A nanobody against Holliday junction resolvase

The target was a Holliday junction resolvase, possibly a single domain of it: MSTDKSIEIWDQVILGEPASKANSRRLVTIGGKPRVIKSKKALEYSKHFEQQARPPAEPITGDVKLAVTIWYATRRPDLDPSLIMDLLQKVGVIENDRQIKEIHAVHDLDKENPRAAIRITKLTAD

The starting binder was this nanobody: EVQLVESGGGVVQPGGSLRLSCVASRIISDIGAMAWYRQTPGNQRDWLATIDIGGITQYADSVKGRFTVSRDNAKNTVYLQMNSLRPEDTALYYCRDLFDGYWGQGTLVTVSS

The predicted pose of the binder on its target:
Amino acid sequence: MSTDKSIEIWDQVILGEPASKANSRRLVTIGGKPRVIKSKKALEYSKHFEQQARPPAEPITGDVKLAVTIWYATRRPDLDPSLIMDLLQKVGVIENDRQIKEIHAVHDLDKENPRAAIRITKLTAD
Amino acid sequence: EVQLVESGGGVVQPGGSLRLSCVASRIISDIGAMAWYRQTPGNQRDWLATIDIGGITQYADSVKGRFTVSRDNAKNTVYLQMNSLRPEDTALYYCRDLFDGYWGQGTLVTVSS
């Protein structure tokens, strides 16, 4: 764990409350076949995430650890960093969310300031 | 081990200003994203502000416009400039890395009415 403070670190706070991935999808029927689409909450969070994110000049490569604390506005949401993982790939912090080999996630509460603190650390290979 | 030392607290009249410092000690590399918190007796620590490694800042609504966070990476130091202080700003103030679990002793700010 001490080595996860290695050379390549990206971190940022993103304001807003993420939707869970389970609740970020709606099942609809198009052309007689089921399709999965994003919920309104997930679409709005994704837009705000993309507006706030400041990715590195190049995506971080290789295996990484994700540390995330999510402050939810209420106690009802389950801790679920998966939408954030998708968005980290989308905005170019990482190349692919399959790079994430370790996750340390914390559920917290802040009614006034829901947010996520996010850190990507490059893991040293063994 | 990461150690952070807060300083600059004191007694000030309402409307006054203070500048708090947070100096990283025993850190071998550059400090990452940092946050300021404060705590009153019997309450949880309240988040006030963050500054990321690139210098981008965010503030809780309660302090926006009155408090400014900044950093000097050459000195491994983060600052909290507090202006227009009010009695309700009286608290113990802490800095920390966003993900480290250690809390120092903090620095006390008292705004006397």

Numbering ran sequentially along each chain, with no antibody scheme. Every complex was modelled, so structures and binding outcomes alike were predictions rather than measurements.

The site lay mostly on target strands, offering exposed backbone, nonpolar Val13, Leu15, Ala67 and Ala117, and charged Asp11 and Arg119. The binder's CDR1 met target Asp11, CDR2 covered Val13 and reached Arg54, and CDR3 lay around Ala117 and Arg119. Framework Trp47 rested against target Leu15, Asn113 and Arg115. Each variant changed binder residues in the baseline, the best design up to that point.

1. We began with alanine in place of Gln58, a CDR2 residue that lay against target Val13 and Leu15 and hydrogen-bonded to the Val13 backbone. Predicted engagement intensified, and this variant became the baseline. Ala58 kept the Leu15 contact, the binder shifted, and its Asp61 gained a backbone hydrogen bond to target Asn113. The shorter side chain probably allowed a better seating.

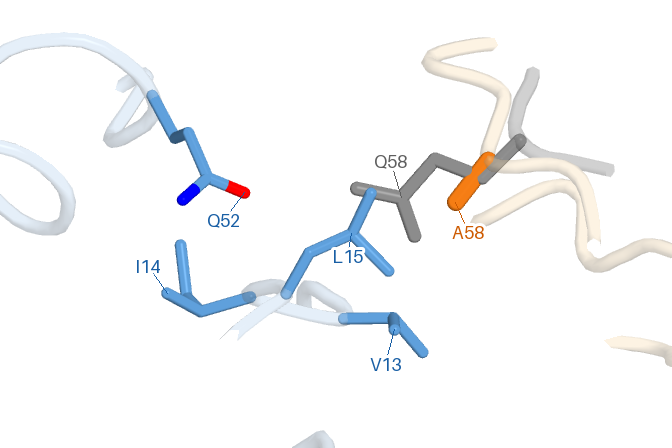
Alanine replaces Gln58 near target Val13 and Leu15, with the old side chain gray, the new orange and target residues blue. The close-ups each come from a single predicted structure, whose polar contacts are dashed; only those that persist from model to model count as bonds in the text.

2. Next came serine in place of Ala33, valine in place of Ile53 and tyrosine in place of Leu98. Ala33 (CDR1) and Ile53 (CDR2) made backbone hydrogen bonds to target Asp11, while Leu98 (CDR3) touched target Ala117. The variant performed far worse than the baseline in the prediction. It could not be placed reliably, and no single substitution could be blamed.

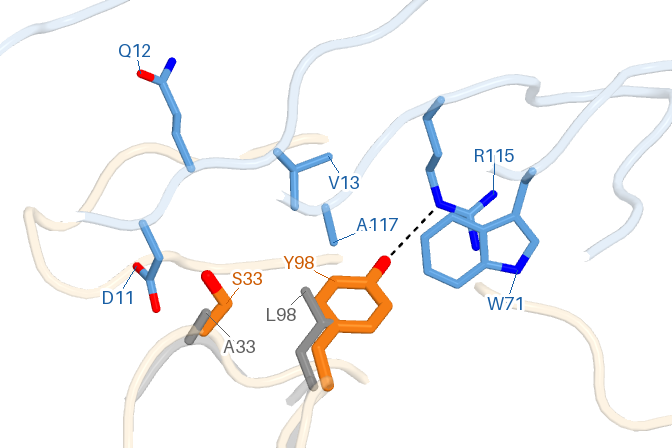
Tyrosine replaces Leu98 and serine replaces Ala33 near target Asp11 and Ala117.

3. This variant had phenylalanine in place of Thr50, arginine in place of Asp52 and threonine in place of Asp100. Thr50 (CDR2) rested on target Val13, Asp52 met target Gln12 and the like-charged Asp11, and Asp100 (CDR3) grazed target Arg119. The combination was a large predicted setback, with no trustworthy docking. Any benefit from relieving the charge repulsion may have been outweighed by the added bulk.

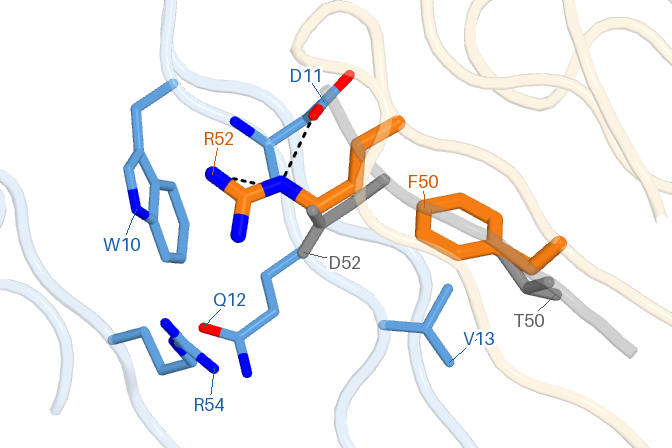
Arginine replaces Asp52 and phenylalanine replaces Thr50 near target Asp11, Gln12 and Val13.

4. We then had glutamate in place of Thr50, histidine in place of Ile56 (CDR2) and phenylalanine in place of Leu98. The old residues touched target Val13, Arg54 and Ala117, respectively. With these substitutions, the binder was expected to bind far worse. Its position was uncertain; one possible cause was a charge facing nonpolar Val13.

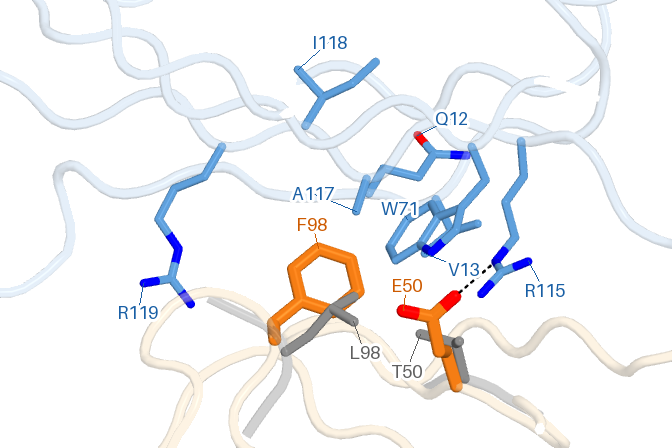
Phenylalanine replaces Leu98 and glutamate replaces Thr50 near target Val13 and Ala117.

5. Here arginine stood in place of Gly32 and leucine in place of Phe99. Gly32 (CDR1) skimmed target Asp11 and Arg119, while Phe99 (CDR3) nestled among target Asp11, Ala67, Ala117, Ile118 and Arg119. Modelled engagement waned sharply, leaving no dependable arrangement. Losing the ring could have cost nonpolar contact, and Arg32 could have been crowded or repelled by target Arg119.

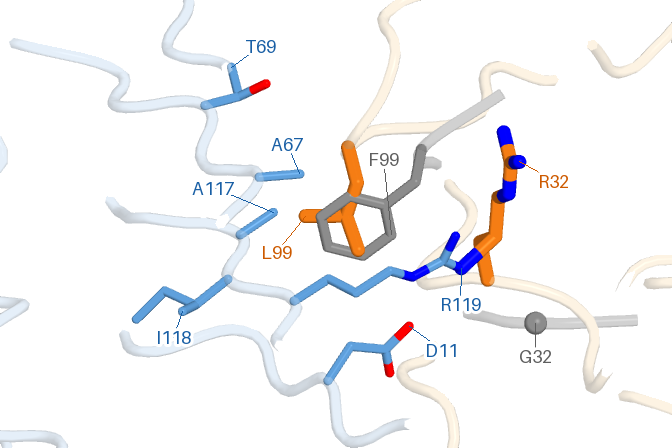
Leucine replaces Phe99 and arginine replaces Gly32 near target Asp11, Ala117 and Arg119.

6. The next variant carried tyrosine in place of Gly32, serine in place of Thr50 and proline in place of Phe99, whose main target neighbours were Asp11, Val13 and the Ala117 patch, respectively. Its computed performance fell far below the baseline, without a credible complex. Proline, which lacks a broad ring face and restricts the backbone, was one suspect.

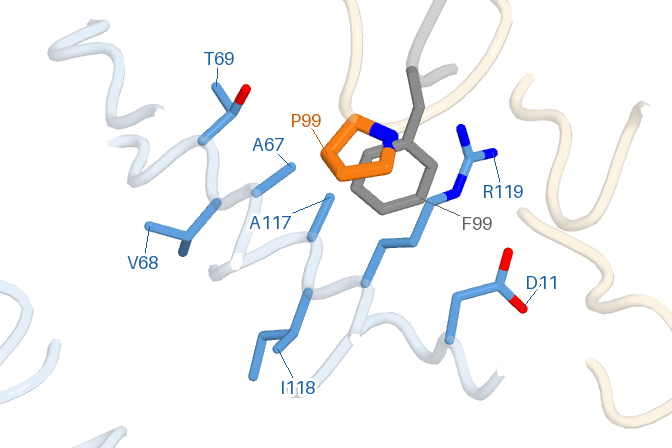
Proline replaces Phe99 near target Ala67, Ala117 and Arg119.

7. Arginine in place of Ala33 came with isoleucine in place of Phe99. Both old residues contacted target Asp11, and the ring also covered the Ala117 patch. The pair was a major setback for predicted binding, and the binder found no clear position. Arginine can pair with aspartate, but may have lacked room so close to the target strand.

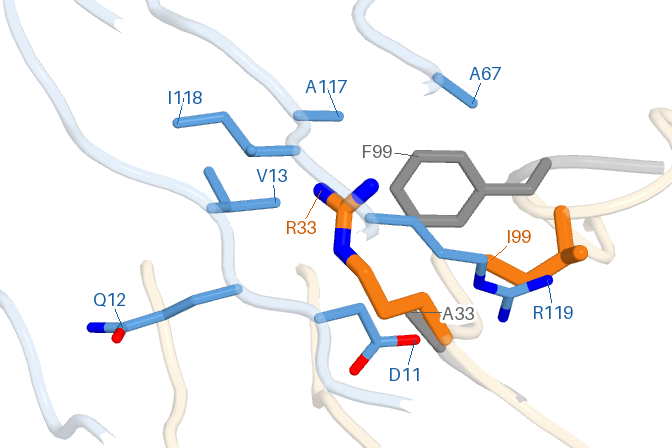
Isoleucine replaces Phe99 and arginine replaces Ala33 near target Asp11 and Ala117, with the variant laid onto the earlier pose.

8. We tried asparagine in place of Ala33, the backbone partner of target Asp11, and leucine in place of Ala58, which touched target Leu15. The binder was predicted to bind much worse, and its placement was unreliable. Both side chains had grown, so crowding at either was plausible.

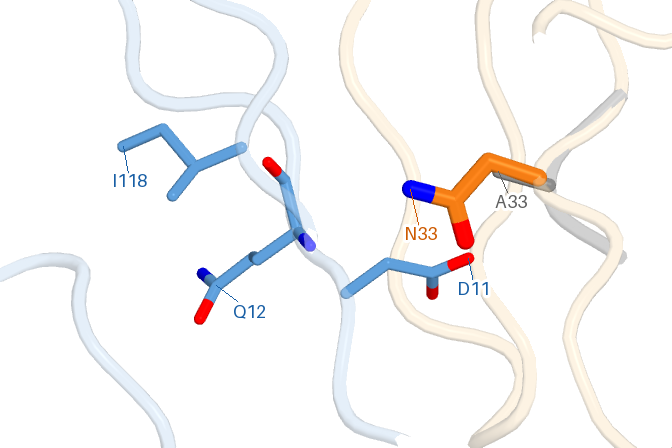
Asparagine replaces Ala33 near target Asp11 and Gln12, with the variant laid onto the earlier pose.

9. Glutamate in place of Thr50, the neighbour of target Val13, now appeared alone. Predicted engagement dropped steeply, again with no convincing docking. Burying a longer, charged side chain against valine was probably costly, and this alone could have accounted for variant 4.

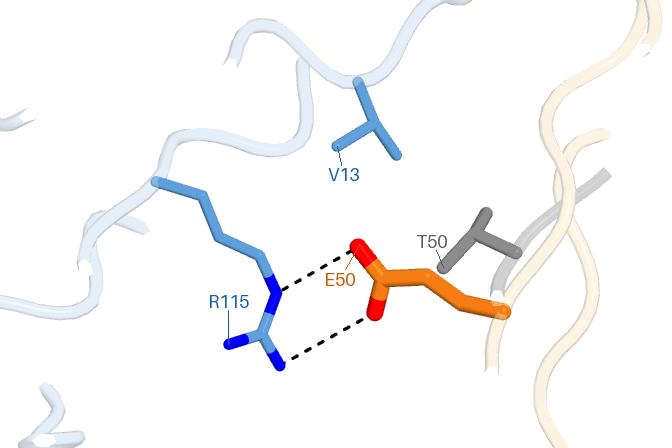
Glutamate replaces Thr50 near target Val13 and Arg115.

10. This variant combined tyrosine in place of Ile56, valine in place of Leu98 and glutamate in place of Asp100. The old residues touched target Arg54, Ala117 and, lightly, Arg119. It outperformed the baseline in the prediction and replaced it. Tyr56 lay against Arg54, while Val98 and Glu100 only brushed Ala117 and Arg119. An aromatic ring can pair well with arginine, but the contacts did not show which substitution helped.

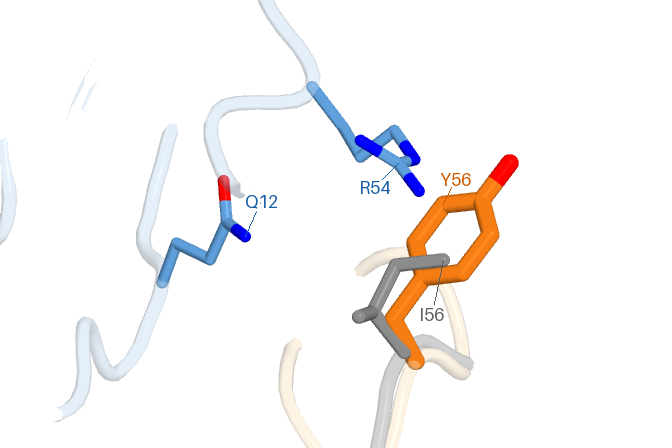
Tyrosine replaces Ile56 near target Gln12 and Arg54.

11. Next were glycine in place of Ile28, valine in place of Ile53 and leucine in place of Phe99. Ile28 (CDR1) had no lasting contact, Ile53 touched target Ile9 and bonded to Asp11, and Phe99 covered the Ala117 patch. Together they were a predicted setback. Val53 lost the hydrogen bond, and Leu99 traded target Asp11 and Ile118 for Val68 and Thr69. Binder Asp97 gained a salt bridge to target Arg119, but the looser hold on Asp11 probably mattered more.

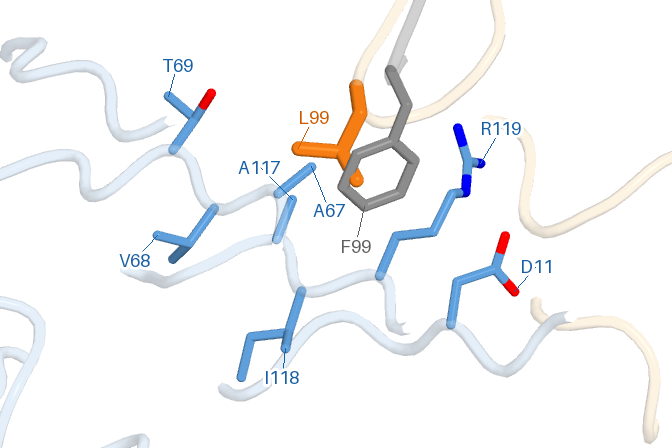
Leucine replaces Phe99 near target Ala67, Thr69, Ala117 and Arg119.

12. We then saw alanine in place of Asp30, serine in place of Tyr56 and tyrosine in place of Phe99. Asp30 (CDR1) grazed target Asp4, Tyr56 met target Arg54, and Phe99 occupied its usual patch. The binder was expected to bind far worse. Ser56 hydrogen-bonded to Arg54 and Tyr99 to the target Ile118 backbone, but Ala30 made no lasting contact and the ring left target Asp11 and Ala67. The new bonds apparently did not repay the lost contact.

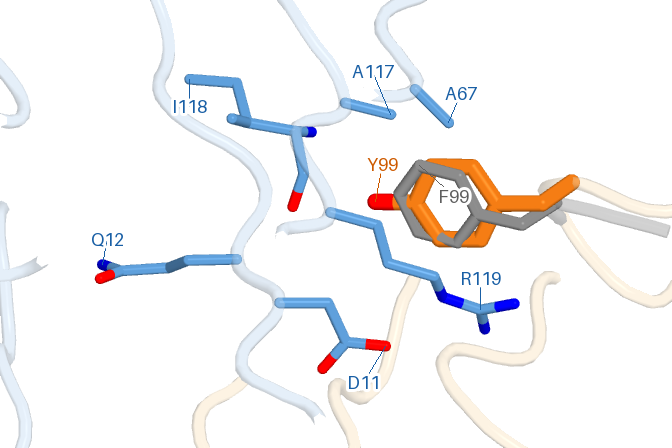
Tyrosine replaces Phe99 near target Ala67, Ile118 and Arg119.

13. Leucine in place of Ile31, a CDR1 residue without lasting contact, accompanied arginine in place of Tyr56, which leaned on target Arg54. Computed engagement strengthened, giving a new baseline. Leu31 stayed clear, whereas Arg56 lay along target Gln12 and Arg54 and hydrogen-bonded to the target Asp11 backbone. That longer reach was the likelier explanation, though it was not tested alone.

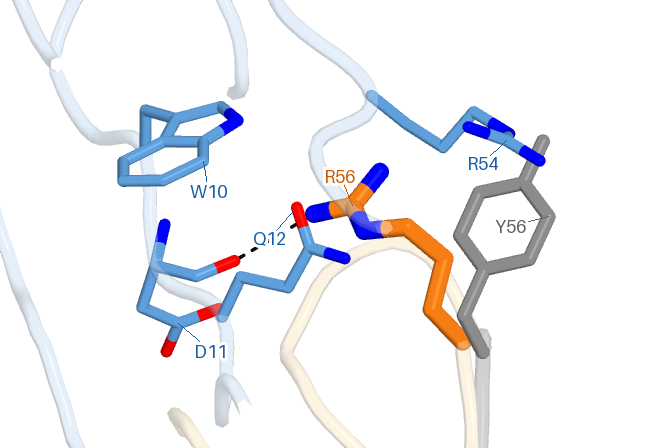
Arginine replaces Tyr56 near target Asp11, Gln12 and Arg54.

14. This variant had glutamate in place of Tyr59, lysine in place of Arg96 and proline in place of Phe99. Tyr59 (CDR2) and Arg96 (CDR3) lightly touched target Leu15 and Trp71, respectively, while Phe99 covered the Ala117 patch. It was predicted to perform far below the baseline, and no reliable complex emerged. Removing the ring, the most engaged of the three, was the likeliest cause.

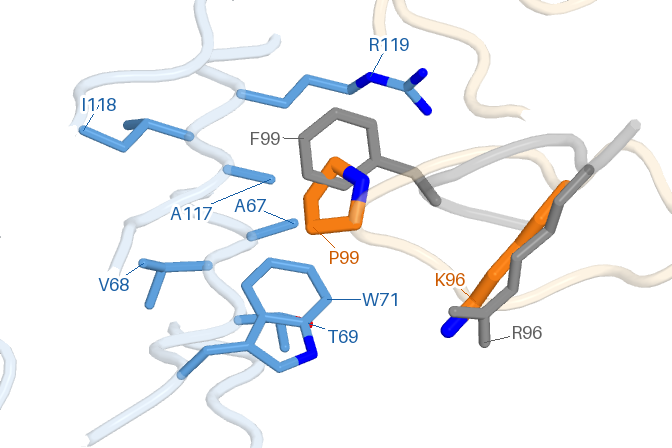
Proline replaces Phe99 and lysine replaces Arg96 near target Trp71, Ala117 and Arg119.

15. Glutamine in place of Ile53 came with methionine in place of Val98 and glutamine in place of Phe99. Ile53 bonded to target Asp11, Val98 skimmed target Ala117, and Phe99 contacted both. The set was a severe predicted setback, leaving the docking unresolved. Polar amides may have been poor replacements for nonpolar contact surfaces.

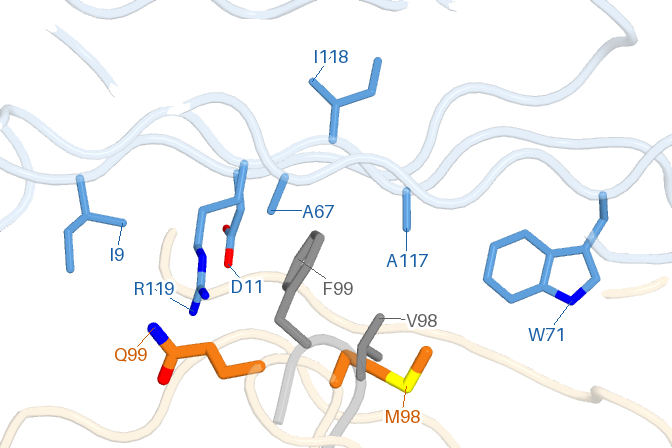
Glutamine replaces Phe99 and methionine replaces Val98 near target Trp71 and Ala117, with the variant laid onto the earlier pose.

16. Aspartate in place of Val98, which just reached target Ala117, was made alone. The binder was predicted to bind far worse. Asp98 lay against target Trp71 and binder Ile53 picked up target Ile9, but binder Ala58 lost its contact with target Val13, and Asp61 its bond to target Asn113. A charge in largely nonpolar surroundings probably unsettled the wider interface.

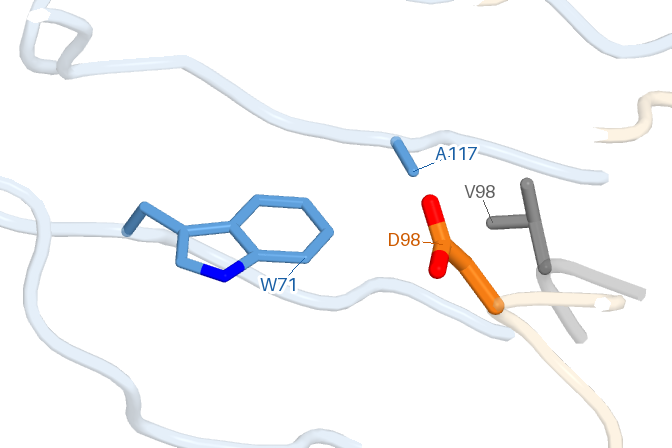
Aspartate replaces Val98 near target Trp71 and Ala117.

The best design was variant 13, which carried Leu31, Arg56, Ala58, Val98 and Glu100: EVQLVESGGGVVQPGGSLRLSCVASRIISDLGAMAWYRQTPGNQRDWLATIDIGGRTAYADSVKGRFTVSRDNAKNTVYLQMNSLRPEDTALYYCRDVFEGYWGQGTLVTVSS

It was predicted to bind far better than the start, with a confidently modelled interface in which binder Glu100 formed a salt bridge to target Arg119.

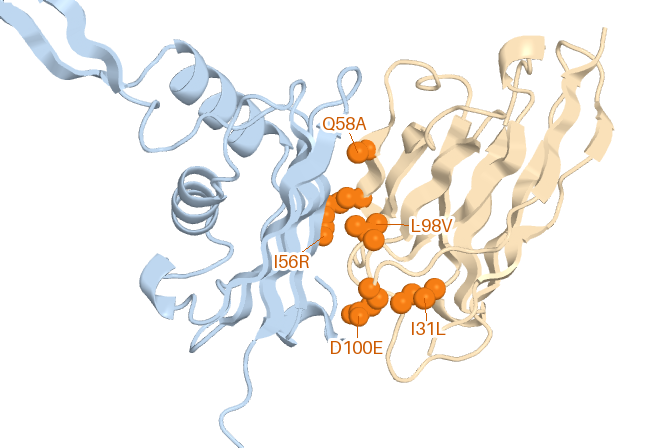
The final complex shows the target in pale blue, the binder in pale orange and the side chains changed from the start as orange spheres.

So what did this target want? The predictions favored phenylalanine at binder position 99, over target Ala67, Ala117 and Ile118; every variant lacking it fared worse, although each had other substitutions. They favored keeping binder Ala33 and Ile53, with their backbone bonds to target Asp11, and Trp47 against target Leu15. Facing target Val13, they favored compact, uncharged residues: threonine at binder position 50 and alanine at 58.

With less certainty, they favored a long hydrogen-bond donor at binder position 56, a small nonpolar residue at 98 and an acid at 100. The clearest things to avoid were glutamate at 50 and aspartate at 98, each a large predicted loss on its own. Larger residues at 32 and 33 also looked risky, though none was tested separately.